# A nanobody against ribonuclease VapC

The target is ribonuclease VapC from Pseudomonadota.

Target sequence: MTTFFDTNVLVYAVDAGDPVRKEIAIDRFARAIKDDTVALSTQVLQEFYNITTRKLKPPLSTREATSQISQLCAFDVVGATAESVVAAAELAQKHRLQWWDALILEAALRANADVLVSHDGQHGQRFGRLVVENPFHSS

Starting nanobody, numbered sequentially along the chain: QLQLVESGGGLVQAGGSMRLSCAASGSLSVWNGGWHRQAPGKQRELVAAIFSFVALYDDSVKGRFTISRDNTKNTVYLQMNSLKVEDTAVYYCARALKWGGDADYWGQGTQVTVSS

All structures and binding outcomes here are computed predictions, not measurements.

## Around target Gln71 and Ile33

The first variant changes binder valine 30 to asparagine in CDR1 and serine 52 to valine in CDR2. The modelled interface improves greatly, and this becomes the current lead. Val30 only grazes target Gln71, whereas Asn30 lies against target Ser67 and Ser70 and hydrogen bonds to Ser67. Val52 gives up the serine's hydrogen bonds to target Gln68 and Gln71, instead packing against both as well as Leu72. Each new side chain plausibly suits its surroundings, an amide beside hydroxyls and a small hydrophobe beside a leucine, but their contributions cannot be separated.

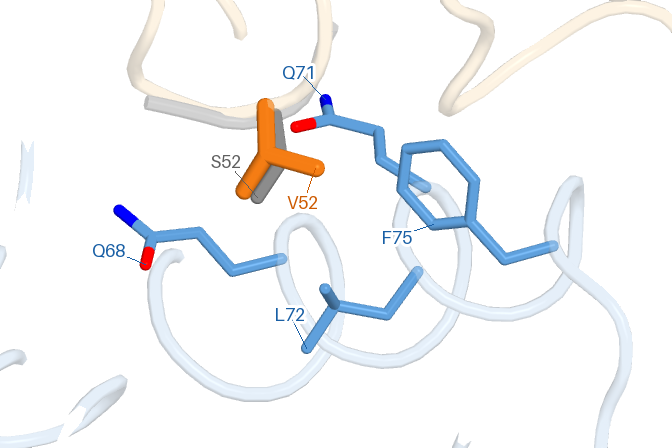
Serine 52 to valine beside target Gln68, Gln71 and Leu72, with the old side chain gray, the new one orange and target residues blue. Throughout, dashed lines are the polar contacts of just the one model drawn; the text goes by what most predictions agree on, which may be fewer bonds.

On that lead, phenylalanine 51 to leucine in CDR2 is paired with tryptophan 99 to tyrosine in CDR3. The variant ranks far lower and is set aside. Binder Phe51 spans target Ile33 and Phe75, while leucine reaches only Ile33. Binder Tyr99 keeps the tryptophan's contact with target Ile33 but exchanges Lys34 for Phe75. Both side chains shrink, which may leave this hydrophobic patch less well covered.

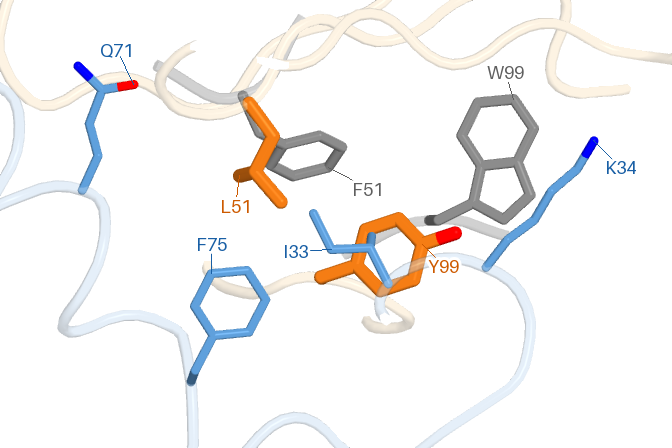
Phenylalanine 51 to leucine and tryptophan 99 to tyrosine near target Ile33, Lys34 and Phe75, with the old binder laid onto the new pose.

## The pocket at target Phe29 and the surrounding contacts

Next come glycine 33 to methionine in CDR1 and phenylalanine 53 to tyrosine in CDR2. Together they are predicted to be helpful, and both are carried forward. The ring at 53 stays against target Ala13, Val14 and Phe29, now also touching Gln68 and hydrogen bonding to the Leu10 backbone. New backbone hydrogen bonds run from binder Ser29 to target Ser67 and Gln71, and from binder Tyr57 to target Lys34, while framework Asn71 of the binder loses its contacts. Binder Met33 makes no lasting contact, so any effect it has is probably on loop shape.

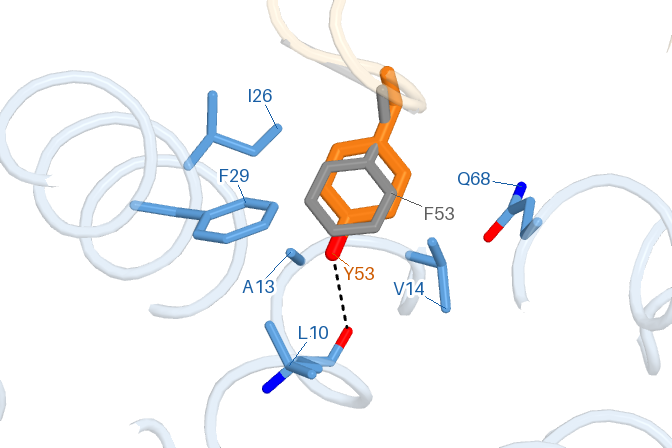
Phenylalanine 53 to tyrosine among target Leu10, Ala13, Val14, Phe29 and Gln68.

Changing asparagine 32 to phenylalanine in CDR1, along with tryptophan 99 to tyrosine, gives a variant that scores far below the current lead. Binder Asn32 rests on target Gln71 and hydrogen bonds to its backbone. Phenylalanine cannot make that bond and sits against target Ile33 instead, while binder Tyr53 loses its bond to target Leu10. Since Tyr99 keeps the tryptophan's partners, position 32 is the likelier cause.

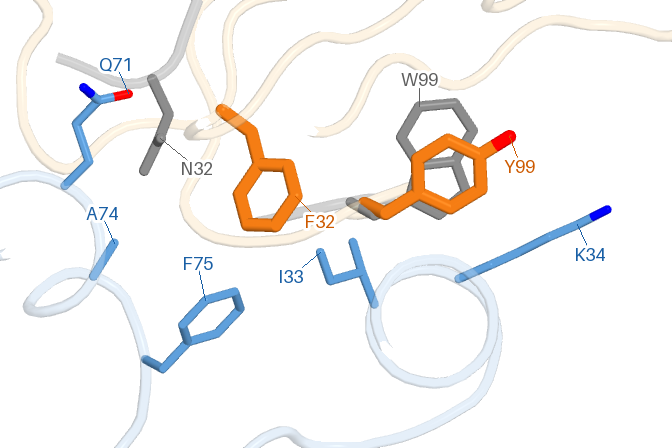
Asparagine 32 to phenylalanine and tryptophan 99 to tyrosine, with target Ile33, Lys34 and Gln71.

Serine 29 to asparagine in CDR1, with leucine 97 to threonine in CDR3, is predicted to be harmless but brings no gain, so the lead stands. Position 29 bonds to target Ser67 and Gln71 through its backbone, which asparagine does equally well. Binder Thr97 just brushes target Ala74, where the leucine has no consistent contact.

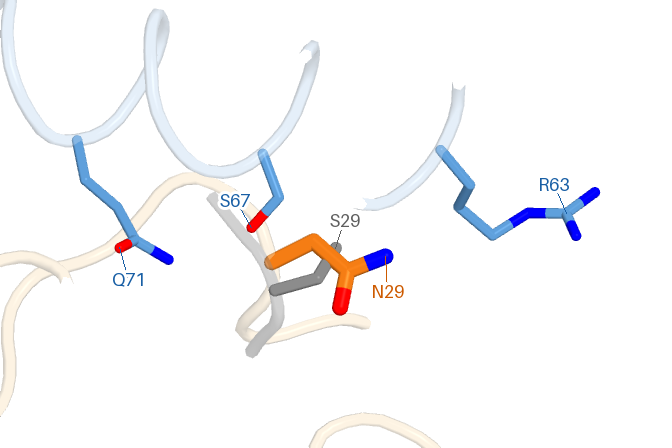
Serine 29 to asparagine beside target Arg63, Ser67 and Gln71.

Within CDR2, tyrosine 53 to phenylalanine is combined with tyrosine 57 to glutamate. This variant ranks higher and becomes the current lead. Phe53 loses the bond to target Leu10 and the contact with Gln68 but keeps Ala13, Val14 and Phe29, so the hydroxyl appears dispensable. Glu57 retains the backbone hydrogen bond to target Lys34. A negative charge near that lysine could help, but no salt bridge is seen, and the contacts alone do not explain the gain.

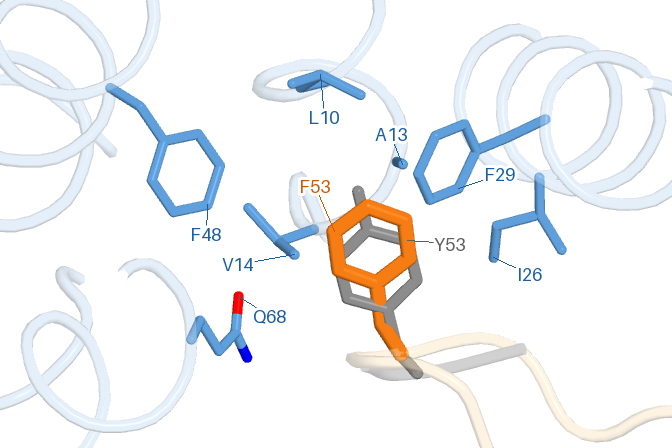
Tyrosine 53 to phenylalanine among target Leu10, Ala13, Val14 and Phe29.

## CDR1 and CDR2 along the target Ser67 to Leu72 helix

In CDR1, asparagine 30 to isoleucine and tryptophan 31 to tyrosine score level with the current lead and are not kept. In this lead, binder Asn30 hydrogen bonds to target Ser70. Isoleucine keeps the packing there without the bond, suggesting that the bond is worth little. Either aromatic residue at 31 only skims target Gln71.

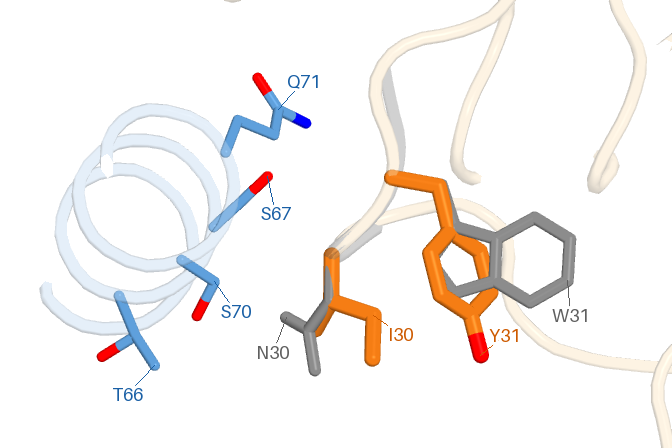
Asparagine 30 to isoleucine and tryptophan 31 to tyrosine along target Ser67, Ser70 and Gln71.

With valine 52 to aspartate and valine 54 to isoleucine in CDR2, the modelled interface deteriorates sharply. The binder can no longer be placed reliably, so the new contacts are unknown. In the lead, Val52 lies against target Gln68, Gln71 and Leu72, and Val54 against target Phe29 and Ala30. Burying a carboxylate at 52 would be costly and seems the greater disturbance, although the larger isoleucine might also crowd its site.

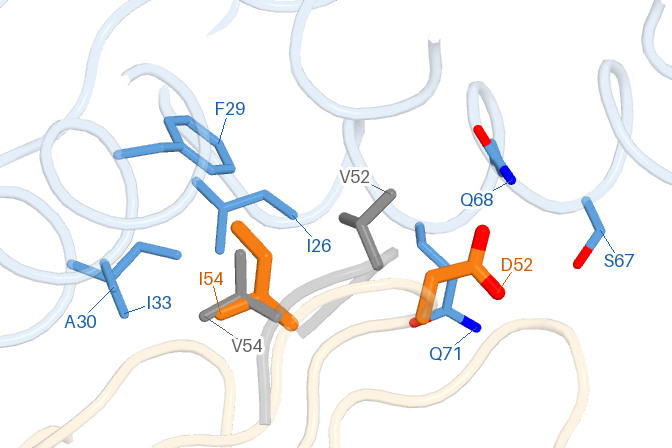
Valine 52 to aspartate and valine 54 to isoleucine, with target Phe29, Ala30, Gln68 and Gln71.

Another variant takes binder serine 29 to tryptophan and valine 52 to glutamine. It ranks far below the lead. Gln52 keeps the valine's packing partners and adds hydrogen bonds to target Gln68 and Gln71. Trp29 reaches target Thr66 but loses the backbone bond to Ser67, and binder Asn32 no longer packs against target Gln71. The added bonds may not repay the cost of stripping water from the glutamine, or the bulky tryptophan may displace CDR1.

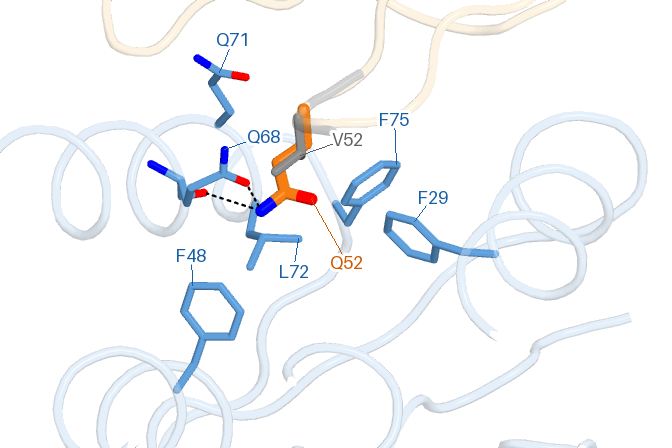
Valine 52 to glutamine beside target Gln68, Gln71 and Leu72.

## Aromatic side chains across the loops

Phenylalanine 53 to tryptophan and glutamate 57 to aspartate, both in CDR2, leave the ranking about unchanged, and the lead stays. The indole keeps the phenyl ring's partners, extends to target Leu10 and Phe48, and hydrogen bonds to Gln68. Asp57 preserves both the charge and the backbone bond to target Lys34. The pocket seems to have room for a larger ring, though the extra contacts bring no net benefit here.

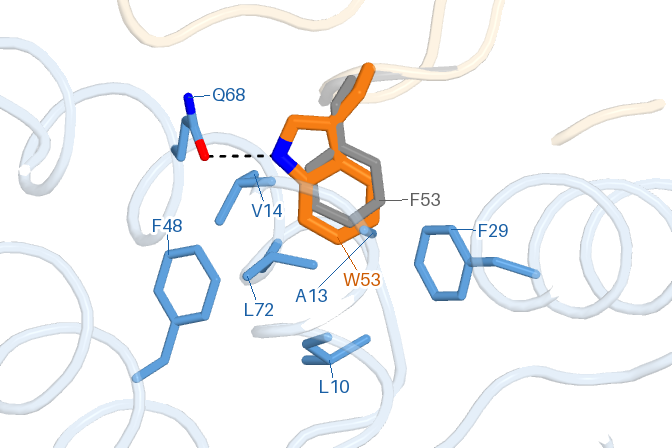
Phenylalanine 53 to tryptophan among target Leu10, Val14, Phe29, Phe48 and Gln68.

Back in CDR1, asparagine 30 to lysine accompanies tryptophan 31 to tyrosine. The pair is predicted to be harmless, without displacing the lead. Like isoleucine, lysine leans on target Ser70 with no hydrogen bond, and Tyr31 again has only a glancing contact with target Gln71. Position 30 thus accepts quite different chemistry, as one might expect at a partly exposed rim.

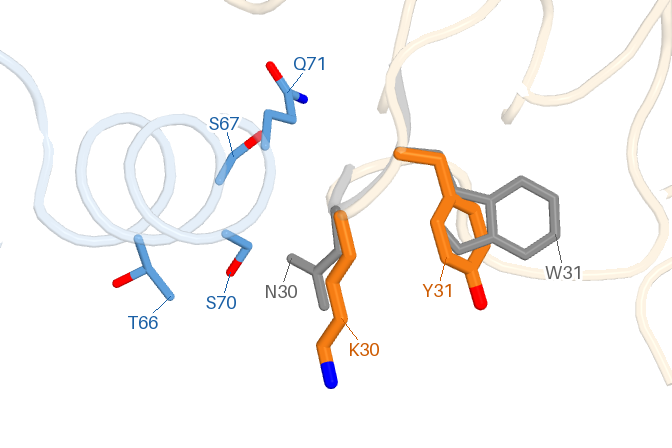
Asparagine 30 to lysine and tryptophan 31 to tyrosine along target Ser67, Ser70 and Gln71.

Leucine 28 to isoleucine in CDR1, with tryptophan 99 to tyrosine in CDR3, ranks alongside the lead and is not adopted. Neither residue at 28 engages the target steadily. Tyr99 covers target Ile33 and Lys34 as tryptophan does, although binder Leu56 and Glu57 let go of that lysine. Tyrosine therefore looks tolerable at 99, which points to the replacements at 51 and 32 as the trouble in its earlier pairings, albeit on different leads.

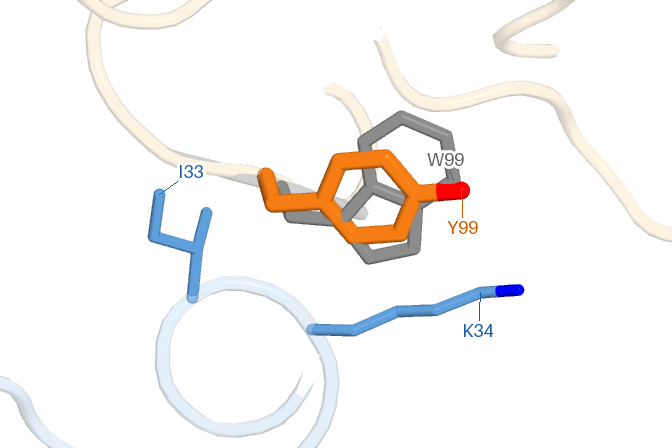
Tryptophan 99 to tyrosine against target Ile33 and Lys34.

Binder asparagine 32 to aspartate and phenylalanine 53 to leucine are together predicted to be very harmful. No dependable pose emerges. Aspartate has nearly the shape of asparagine, but its charged side chain cannot donate a hydrogen bond to the backbone of target Gln71. Leucine offers target Ala13, Val14 and Phe29 less surface than a ring does. Either could account for the drop.

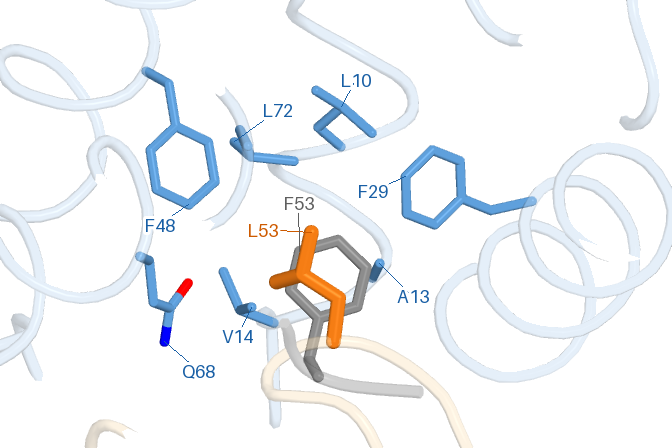
Phenylalanine 53 to leucine, with target Ala13, Val14 and Phe29.

The CDR2 pair phenylalanine 53 to tyrosine and leucine 56 to arginine scores far below the lead, and its placement on the target is too uncertain to read contacts from. Tyr53 belongs to an earlier lead, so suspicion falls on the arginine. Binder Leu56 lies across target Ala30, Ile33 and Lys34, and arginine would bring a positive charge onto a largely nonpolar surface beside a lysine.

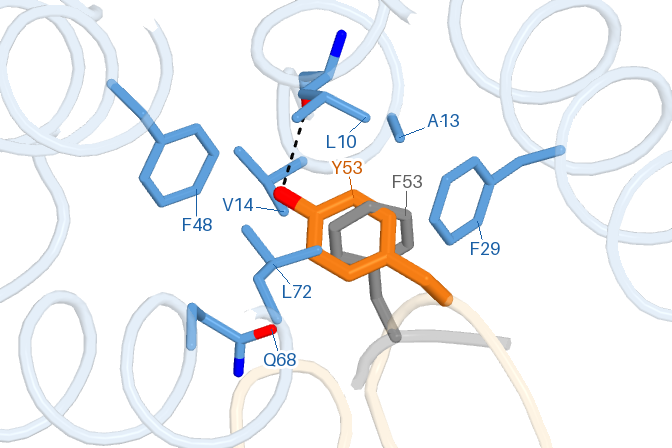
Phenylalanine 53 to tyrosine, with target Leu10, Ala13, Val14 and Phe29.

## Binder position 32 and the backbone of target Gln71

When asparagine 32 to arginine is combined with tryptophan 99 to tyrosine, the modelled interface deteriorates greatly. Arg32 loses the hold on target Gln71 and finds no stable substitute, and binder Asn30 shifts from target Ser70 to Ser67. Tyr99 keeps only target Ile33. Given that tyrosine is tolerated there on this lead, the long, charged arginine is the probable misfit.

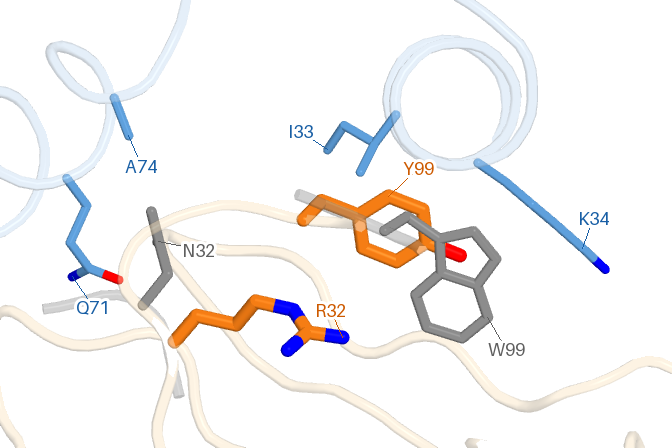
Asparagine 32 to arginine and tryptophan 99 to tyrosine, with target Ile33, Lys34 and Gln71.

A variant carrying asparagine 32 to alanine and glutamate 57 to tyrosine ranks far lower than the lead. Neither new residue stays in touch with the target, so their hydrogen bonds to target Gln71 and Lys34 disappear. Binder Phe51, Val52 and Arg69 gain contacts with Gln71, evidently without compensating. Alanine is too small to crowd the site, which suggests that the missing amide matters, though position 57 may share the blame.

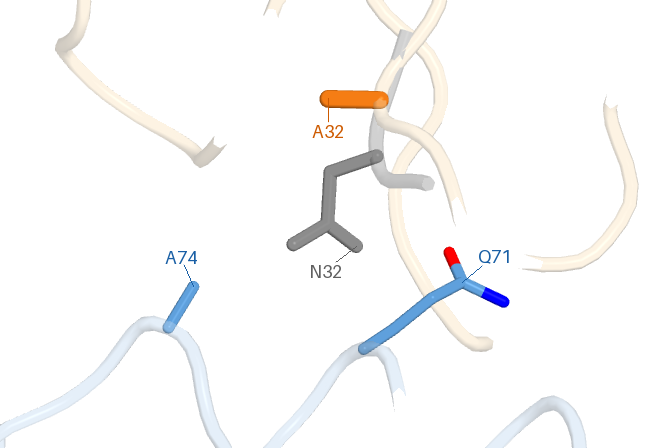
Asparagine 32 to alanine beside target Gln71 and Ala74.

Asparagine 30 to isoleucine with asparagine 32 to tyrosine, both in CDR1, is predicted to be strongly harmful. Tyr32 leaves target Gln71 and only brushes Ile33 and Phe75. Binder Ile30 comes away from target Ser70, and binder Leu56 from target Ile33 and Lys34. Isoleucine at 30 is tolerated when Asn32 is present, so the tyrosine is the likely source of this wider loosening.

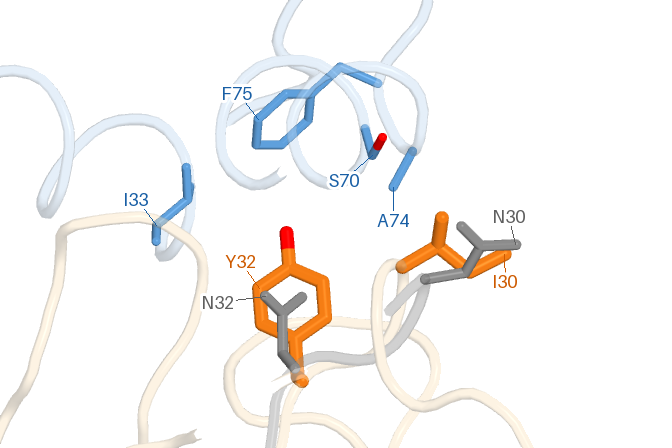
Asparagine 30 to isoleucine and asparagine 32 to tyrosine near target Ile33, Ser70 and Phe75, with the old binder laid onto the new pose.

## The whole interface

The best design overall carries valine 30 to asparagine, glycine 33 to methionine, serine 52 to valine and tyrosine 57 to glutamate. It ranks far above the start, and its interface is predicted with confidence.

Final nanobody: QLQLVESGGGLVQAGGSMRLSCAASGSLSNWNMGWHRQAPGKQRELVAAIFVFVALEDDSVKGRFTISRDNTKNTVYLQMNSLKVEDTAVYYCARALKWGGDADYWGQGTQVTVSS

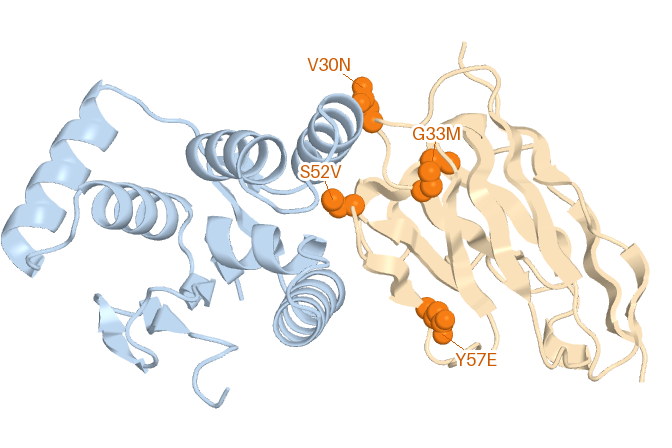
The final complex, with the target pale blue, the binder pale orange and side chains that differ from the start as orange spheres.

The predictions favor a largely hydrophobic CDR2 beside a specific polar contact from CDR1. In CDR2, that means an aromatic ring at 53 against target Ala13, Val14 and Phe29, where phenylalanine, tyrosine and tryptophan all fit, and a compact nonpolar residue such as valine at 52 against target Gln68, Gln71 and Leu72. Binder Phe51, Val54 and Leu56, with tryptophan or tyrosine at 99, cover the target patch formed by Phe29, Ala30, Ile33, Lys34 and Phe75. An acidic residue at 57 also sits well, although its modelled contact is through the backbone.

In CDR1, the predictions favor Asn32 bonded to the backbone of target Gln71. Every variant that replaces it ranks far lower, whatever the accompanying change. Binder positions 28 to 31 are more forgiving, with 29 contributing through its backbone.

Because the replacements come in pairs, individual liabilities remain inferences. With that caution, the predictions argue against losing Asn32, placing polar or charged residues at 52, putting arginine at 56 or tryptophan at 29, and trading the rings at 51 or 53 for leucine. They also give little reason to chase extra hydrogen bonds where a nonpolar side chain already fits.